# Fitting a minibinder to a helix and loop of endoribonuclease L-PSP

How does a binder grip a surface with so few large side chains at its centre? This site on bacterial endoribonuclease L-PSP spans the end of a helix and the adjoining loop. It is rich in alanine and glycine, with nonpolar patches, accessible backbone and charged groups lying close together.

Target sequence: MPEPRGSTDDPHHGSTLTTARDGFVQPVGVREVAAYTHAIVRPGVPVFLTGQVAWDTDGRVVGVGDIAAQTAQVWRNIALVLAGIGAGMNDIVKLTTYTTDAAHRDVIGAERARHFAPGRFPASTFLVVAGLADPELLVEIEAIAVLPTA

Starting binder sequence: SPAVTFPQYAAQFGELFEQNPEAAEEMFAAFNKGLKDARANKDKTFDVKYTDDGKDETVKVDSGQ

A model of the two together, with the target as the first chain:
């Protein structure tokens, strides 16, 4: 039975700014950012996805010079990997994003936001790097998922 | 009407992305919702429904439950 709404019996009443819902934790005293979750506590089987870049099945870069097109292709590739293991976007608990230019942040963030509901974003690391495996690649995203046990 | 496995679903999904990316996005959204619901309800299968060039499609997927 869920706790009654408006109850003062919540054991976290004195520190109610920490929100722990389905293992999504936004602690009091850490800068609040809507676009990611500070900690995700999730039981199950960890799955480590290979970092995805904007390659098609032939190894060609999709969207040369186009961060929006490359980011969309990266998410398409992540979706394909998830499908093959019976995982969905909600199973992702951590994203590490590598990009070649800080100016890409807003475009990358907008595409990520399409895949997650408010309050259910993965934990996140965002880095600007000197380069990726191919100079035409602008973004790489590495995901970690947790699958529930039967 | 046997349910497809996750790898069989993924093969169909990958083929659809090549042919009709908008339909593939709908297919994946339906998969995400169906998987979440099947886990919550302990359903053995779930339906992934989407539209491909005006034709309604349904893929029954083994949930792994």
């Amino acid at each position: 039975m869920p706790e009654p709404r408006g109850s003062t019996d919540d054991p976290h009443h004195g520190s109610t700014l920490t929100t722990a819902r389905d293992g999504f934790v936004q602690p009091v005293g850490v800068r609040e950012v809507a676009a990611y979750t500070h900690a995700i506590v999730r039981p199950g089987v960890p799955v480590f996805l290979t970092g995805q870049v904007a390659w098609d099945t032939d190894g060609r870069v999709v969207g040369v010079g186009d961060i929006a097109a490359q980011t969309a292709q990266v998410w398409r590739n992540i979706a394909l990997v998830l499908a093959g293991i019976g995982a969905g976007m909600n199973d992702i608990v951590k994203l590490t994003t590598y990009t070649t230019d800080a100016a890409h942040r807003d475009v990358i963030g907008a595409e990520r936001a399409r895949h997650f509901a408010p309050g259910r974003f993965p934990a996140s690391t965002f880095l600007v790097v000197a380069g990726l495996a191919d100079p035409e690649l602008l973004v790489e995203i590495e995901a970690i998922a947790v699958l529930p046990t039967a | 009407s046997p349910a497809v496995t996750f790898p069989q679903y993924a093969a169909q999904f990958g083929e659809l992305f090549e042919q009709n990316p908008e339909a593939a996005e709908e297919m994946f959204a339906a998969f995400n919702k169906g998987l979440k619901d099947a886990r919550a309800n302990k359903d053995k299968t779930f339906d992934v429904k989407y539209t491909d060039d005006g034709k309604d499609e349904t893929v029954k997927v083994d949930s792994g439950q």

The 65-residue binder meets the site with two helices. Every structure and outcome here is a computed prediction, with no binding measurement behind it. Each mutant carries swaps in the binder and is compared with the best design so far, from which it is made.

## Helix 2 and the target loop, with swaps in helix 1

Before K36T goes on the order sheet, does it hurt binding?

Prediction: No, it is essentially neutral, and the starting design stays. Binder K36, in helix 2, only grazes target N90, and threonine makes no lasting contact. Elsewhere, binder F31 gains packing against target G86. The lysine seems to contribute little.

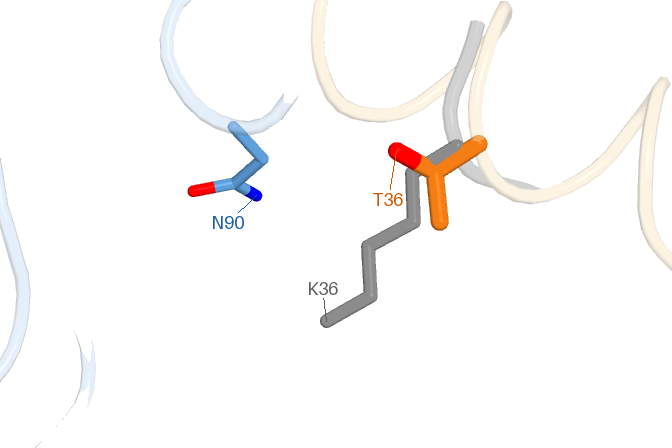
K36T beside target N90, with the old side chain gray, the new one orange and the target blue. Dashes in these pictures mark polar contacts in a single prediction; a bond that most other predictions lack is treated as absent in the text.

What affinity change is expected for F17Y/R39T?

Prediction: A large decrease. In helix 1, binder F17 rests against target R76. In helix 2, R39 hydrogen-bonds to the target's G86 backbone, forms a salt bridge with D91 and packs against P148. The mutant cannot be placed reliably. Losing arginine's reach and charge is a plausible cause, though this pair does not separate the swaps.

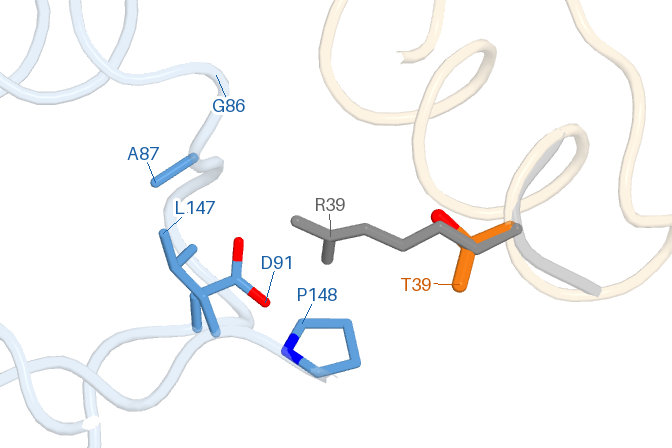
R39T overlaid on the earlier design's pose, with target G86, A87, D91, L147 and P148.

Suppose G14I/R39Q were present. Would the binder be poorer?

Prediction: Yes, much poorer. Binder G14, in helix 1, lightly touches target L80, so isoleucine might crowd it. Glutamine can donate hydrogen bonds but lacks the charge to pair with target D91. No dependable arrangement emerges, and either swap could contribute.

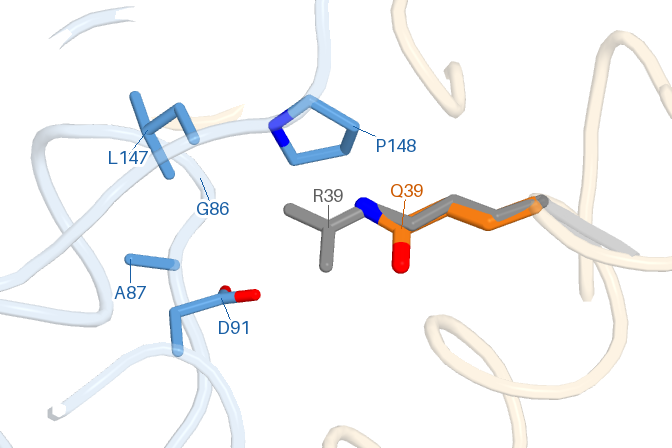
R39Q overlaid on the earlier design's pose, with target G86, A87, D91, L147 and P148.

True or false: G14K/R39H would cost some binding.

Prediction: True, a great deal is lost. Lysine adds bulk near target L80, while histidine, short and mostly uncharged, is unlikely to reproduce arginine's links to target G86 and D91. The mutant's placement is uncertain, so both explanations are inferences.

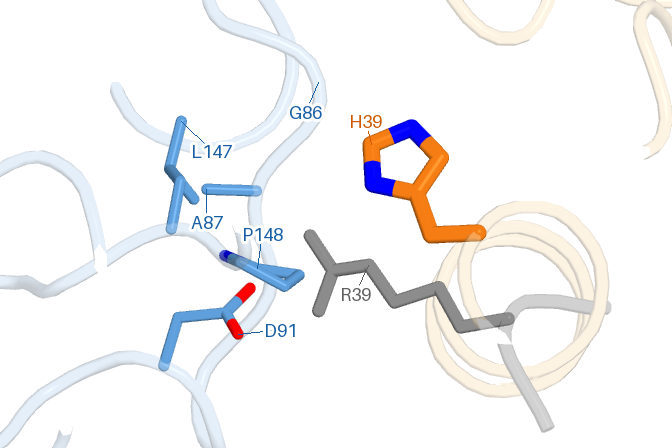
R39H with target G86, A87, D91, L147 and P148.

## Along the target helix and into the loop

Would ordering F13W mean giving up binding?

Prediction: Yes, binding suffers. Binder F13, in helix 1, lies against target A79 and L80. With tryptophan there is no trustworthy pose, perhaps because the larger ring does not fit against the target helix.

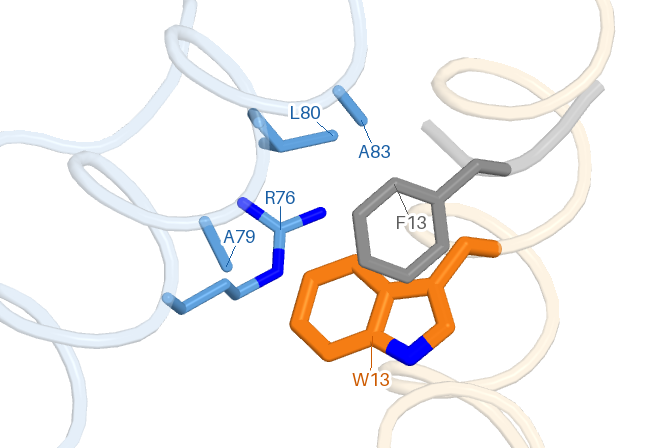
F13W with target R76, A79, L80 and A83.

How is affinity expected to change with R39M?

Prediction: It falls sharply. Methionine keeps a long, flexible chain but can supply neither the salt bridge to target D91 nor the hydrogen bond to G86, and the binder finds no clear position. Replacing R39 alone is thus enough for a large predicted loss.

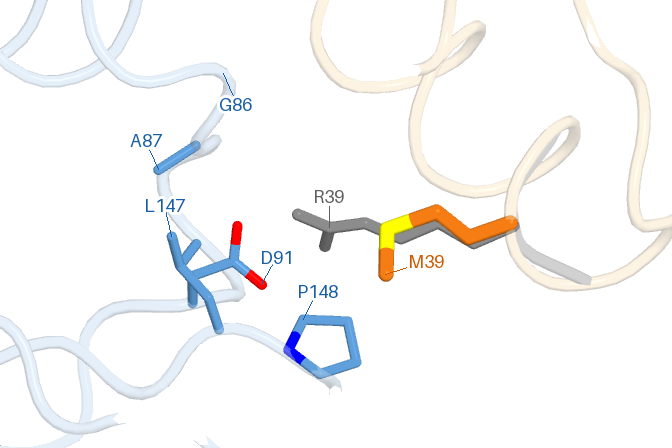
R39M overlaid on the earlier design's pose, with target G86, A87, D91, L147 and P148.

If E25D were present, would this be a poorer binder?

Prediction: No, about as good as before, and the swap is not kept. Binder E25, in helix 2, forms a salt bridge with target R114 that the shorter aspartate does not maintain. Binder E18 meanwhile gains a hydrogen bond to target T57. The bridge may be dispensable, or its loss offset.

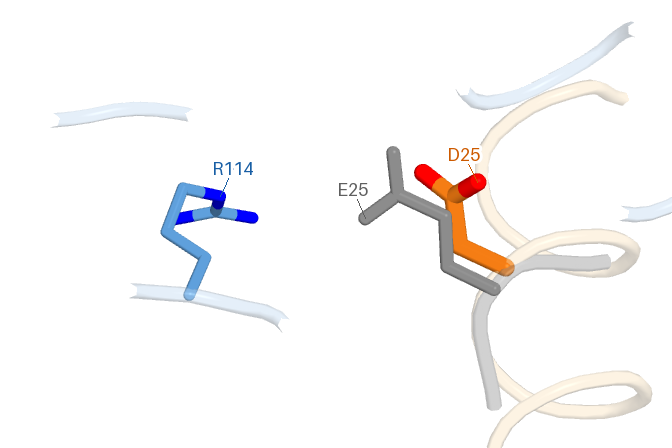
E25D with target R114.

True or false: F17D would weaken binding.

Prediction: False; binding is retained, though the swap is not adopted. The binder's ring packs against target R76, whereas aspartate only brushes it. Tolerance of so different a side chain suggests that this packing matters little in the starting design.

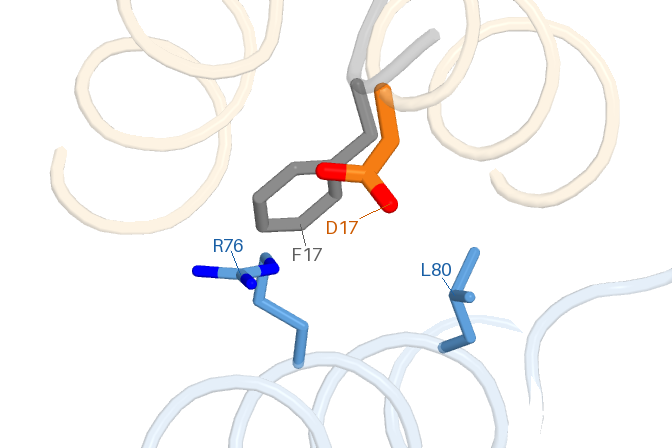
F17D with target R76 and L80.

Before L35S is ordered, does it hurt binding?

Prediction: Yes, severely. Binder L35, in helix 2, covers A87 in the target loop. Small, polar serine probably cannot replace that nonpolar contact, and the modelled complex becomes unreliable.

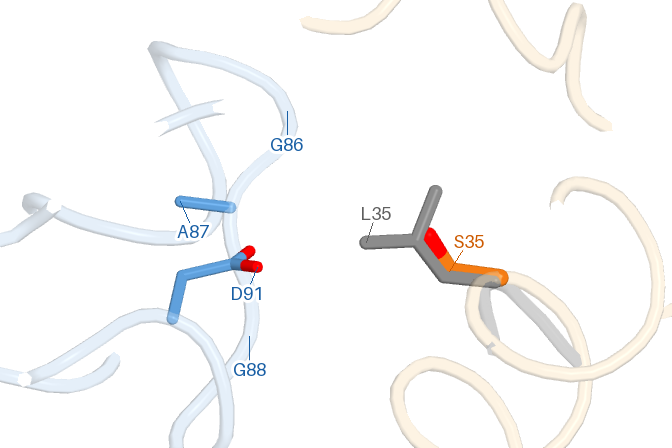
L35S overlaid on the earlier design's pose, with target G86, A87, G88 and D91.

What is the expected affinity change for L35M?

Prediction: A decrease. Methionine is nonpolar like the leucine that meets target A87, yet it gives no convincing pose. Together with the serine result, this suggests that leucine's branched shape matters as well as its hydrophobicity.

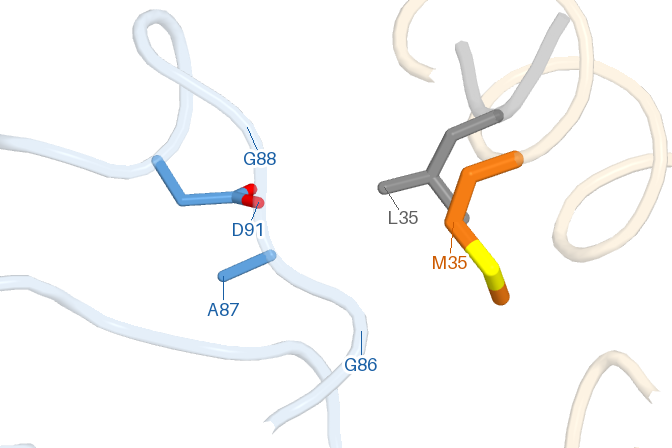
L35M with target G86, A87, G88 and D91.

Suppose the binder carried F13L. Would it bind less well?

Prediction: No, far better, and this becomes the best design so far. Phenylalanine contacts target A79 and L80, while leucine keeps only L80, so the contacts alone do not explain the gain. Since tryptophan does worse, a smaller nonpolar side chain may let the helices sit together more comfortably.

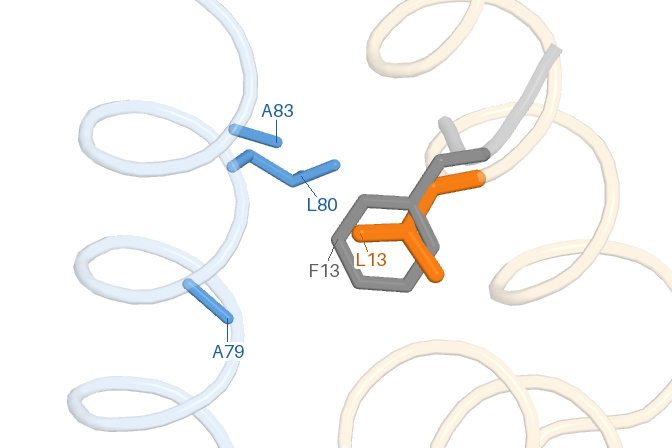
F13L with target A79, L80 and A83.

## Around the target's loop backbone and its flanks

True or false: adding R39L would cost binding.

Prediction: True, and the loss is large. Leucine might offer packing near target P148, but it cannot make arginine's polar links to G86 and D91. Even with binder L13 in place, no reliable binding position emerges.

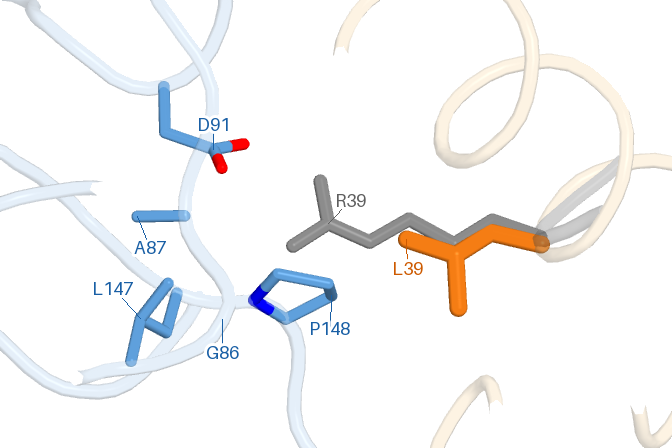
R39L overlaid on the earlier design's pose, with target G86, A87, D91, L147 and P148.

Before F28L/N32K joins the order, does it harm binding?

Prediction: Yes, badly. In helix 2, binder F28 lies against target A79, L82 and M89, while binder N32 packs against M89 and hydrogen-bonds to its backbone. The mutant's pose is unresolved. Reduced packing, a lost hydrogen bond or both could be responsible.

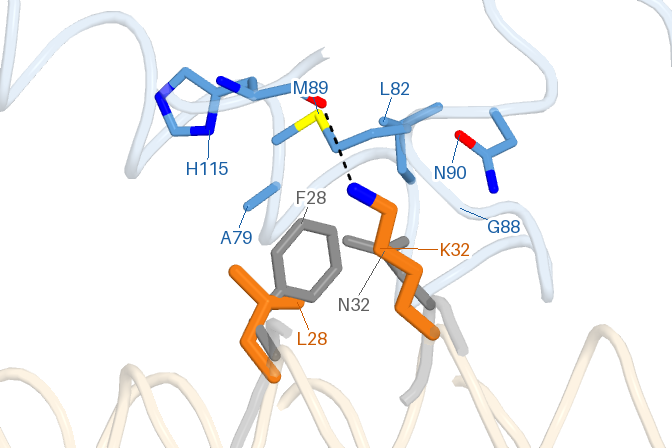
F28L/N32K with target A79, L82, G88, M89, N90 and H115.

What should F31Y do to affinity?

Prediction: Increase it, and the swap is carried forward with F13L. Binder F31, in helix 2, only skims target G86 and A87. Tyrosine packs against target A83 and A87 and hydrogen-bonds to the A87 backbone, so its hydroxyl probably helps anchor the ring. A close approach between the like charges of binder K36 and target R120 also disappears, which may contribute.

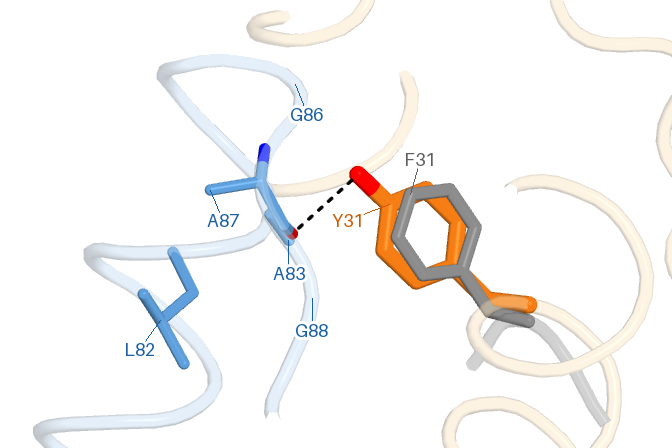
F31Y with target L82, A83, G86, A87 and G88.

With F28V/R39T present, would the binder be poorer?

Prediction: Yes, far poorer. Valine offers less surface than the ring that meets target A79 and M89, and threonine lacks arginine's reach toward target G86, D91 and P148. The complex is too uncertain to assign new contacts, and each swap's share of the loss is unknown.

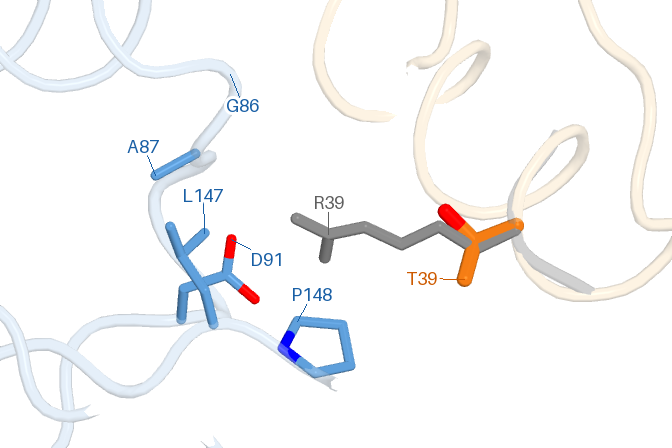
R39T overlaid on the earlier design's pose, with target G86, A87, D91, L147 and P148.

True or false: F17Y/N32S would give up some binding.

Prediction: True, binding is lost. Tyrosine preserves the packing that binder F17 now makes with target R76 and L80. Serine keeps the hydrogen bond to the target's M89 backbone but loses asparagine's packing there. That may be the cost, although binder F28 gains contact with target L82.

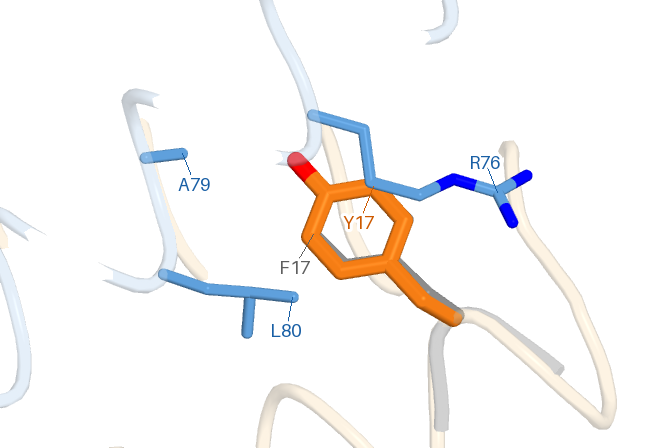
F17Y with target R76, A79 and L80.

Would putting N32Y on the order sheet hurt binding?

Prediction: Yes, greatly. Tyrosine packs against target G88 and N90 and hydrogen-bonds to N90, but gives up asparagine's packing and backbone bond at target M89. The new contacts apparently do not make up for the old ones.

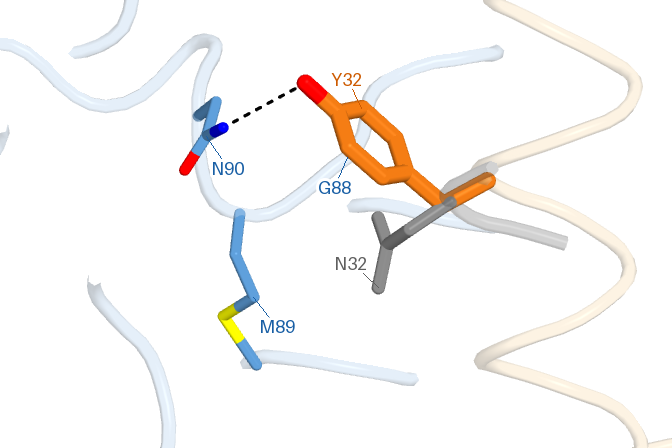
N32Y with target G88, M89 and N90.

What affinity change is expected for F17Y alone?

Prediction: None to speak of, so F17 stays. Either ring lies against target R76 and L80, and the hydroxyl adds no evident contact. This points to N32S as the likely source of the loss in F17Y/N32S.

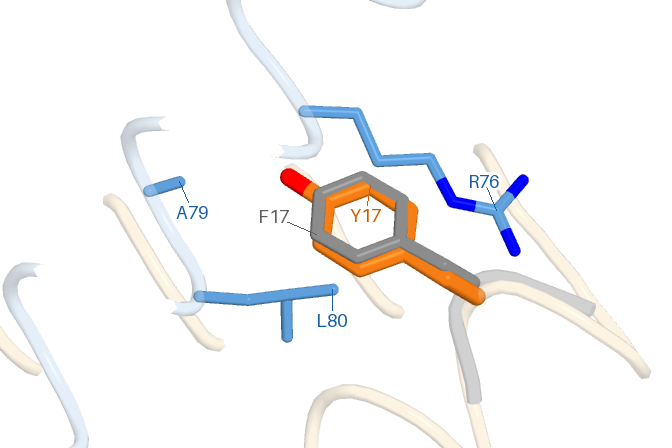
F17Y with target R76, A79 and L80.

Suppose Y9M/K36D were present. Would binding be poorer?

Prediction: No, better, and both swaps are kept. In helix 1, binder Y9 rests on target A83, whereas methionine makes no persistent contact. Binder K36 has no stable partner, but aspartate hydrogen-bonds to target N90. That bond is a plausible benefit, though neither swap is tested alone.

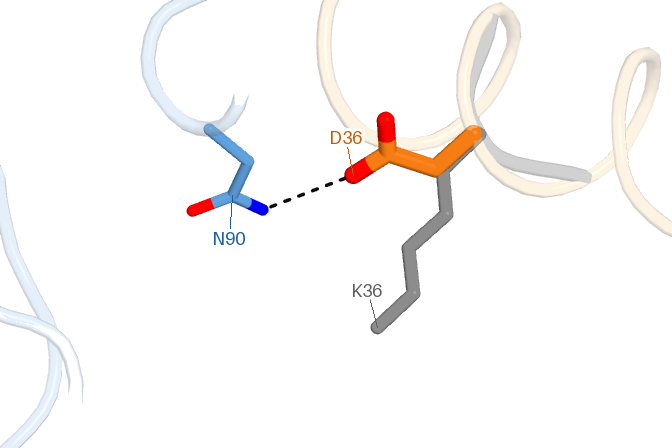
K36D with target N90.

## The whole interface

The best design overall carries Y9M/F13L/F31Y/K36D. It is predicted to bind far better than the start, with a confidently modelled interface.

Final binder sequence: SPAVTFPQMAAQLGELFEQNPEAAEEMFAAYNKGLDDARANKDKTFDVKYTDDGKDETVKVDSGQ

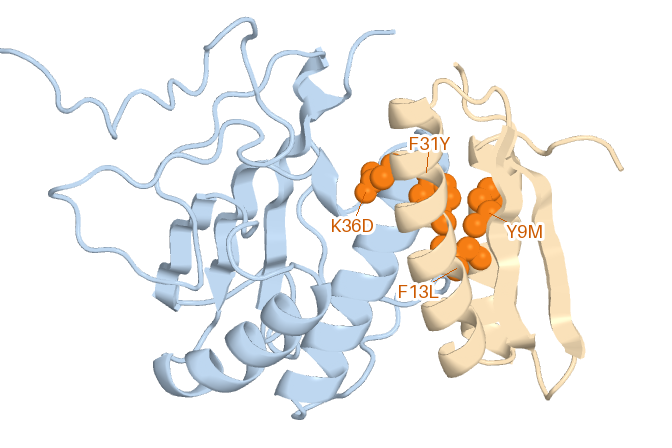
The final complex, with the target pale blue, the binder pale orange and the side chains changed by Y9M/F13L/F31Y/K36D as orange spheres.

The predictions favor a binder whose helix 2 meets the target's backbone with well-placed polar groups. Keep arginine at binder position 39 for target G86 and D91, tyrosine at 31 for target A87, and asparagine at 32 for target M89. Support them with fitted nonpolar side chains: leucine at 35 against target A87 and leucine at 13 against target L80. Phenylalanine at 28 also looks worth keeping, although it is only ever replaced alongside another swap.

Binder M9 and D36 are favored as a pair, while positions 17 and 25 tolerate the alternatives tried singly. The predictions argue against replacing binder R39, enlarging position 13 to tryptophan, exchanging L35 for serine or methionine, or trading N32's fit against target M89 for other contacts nearby.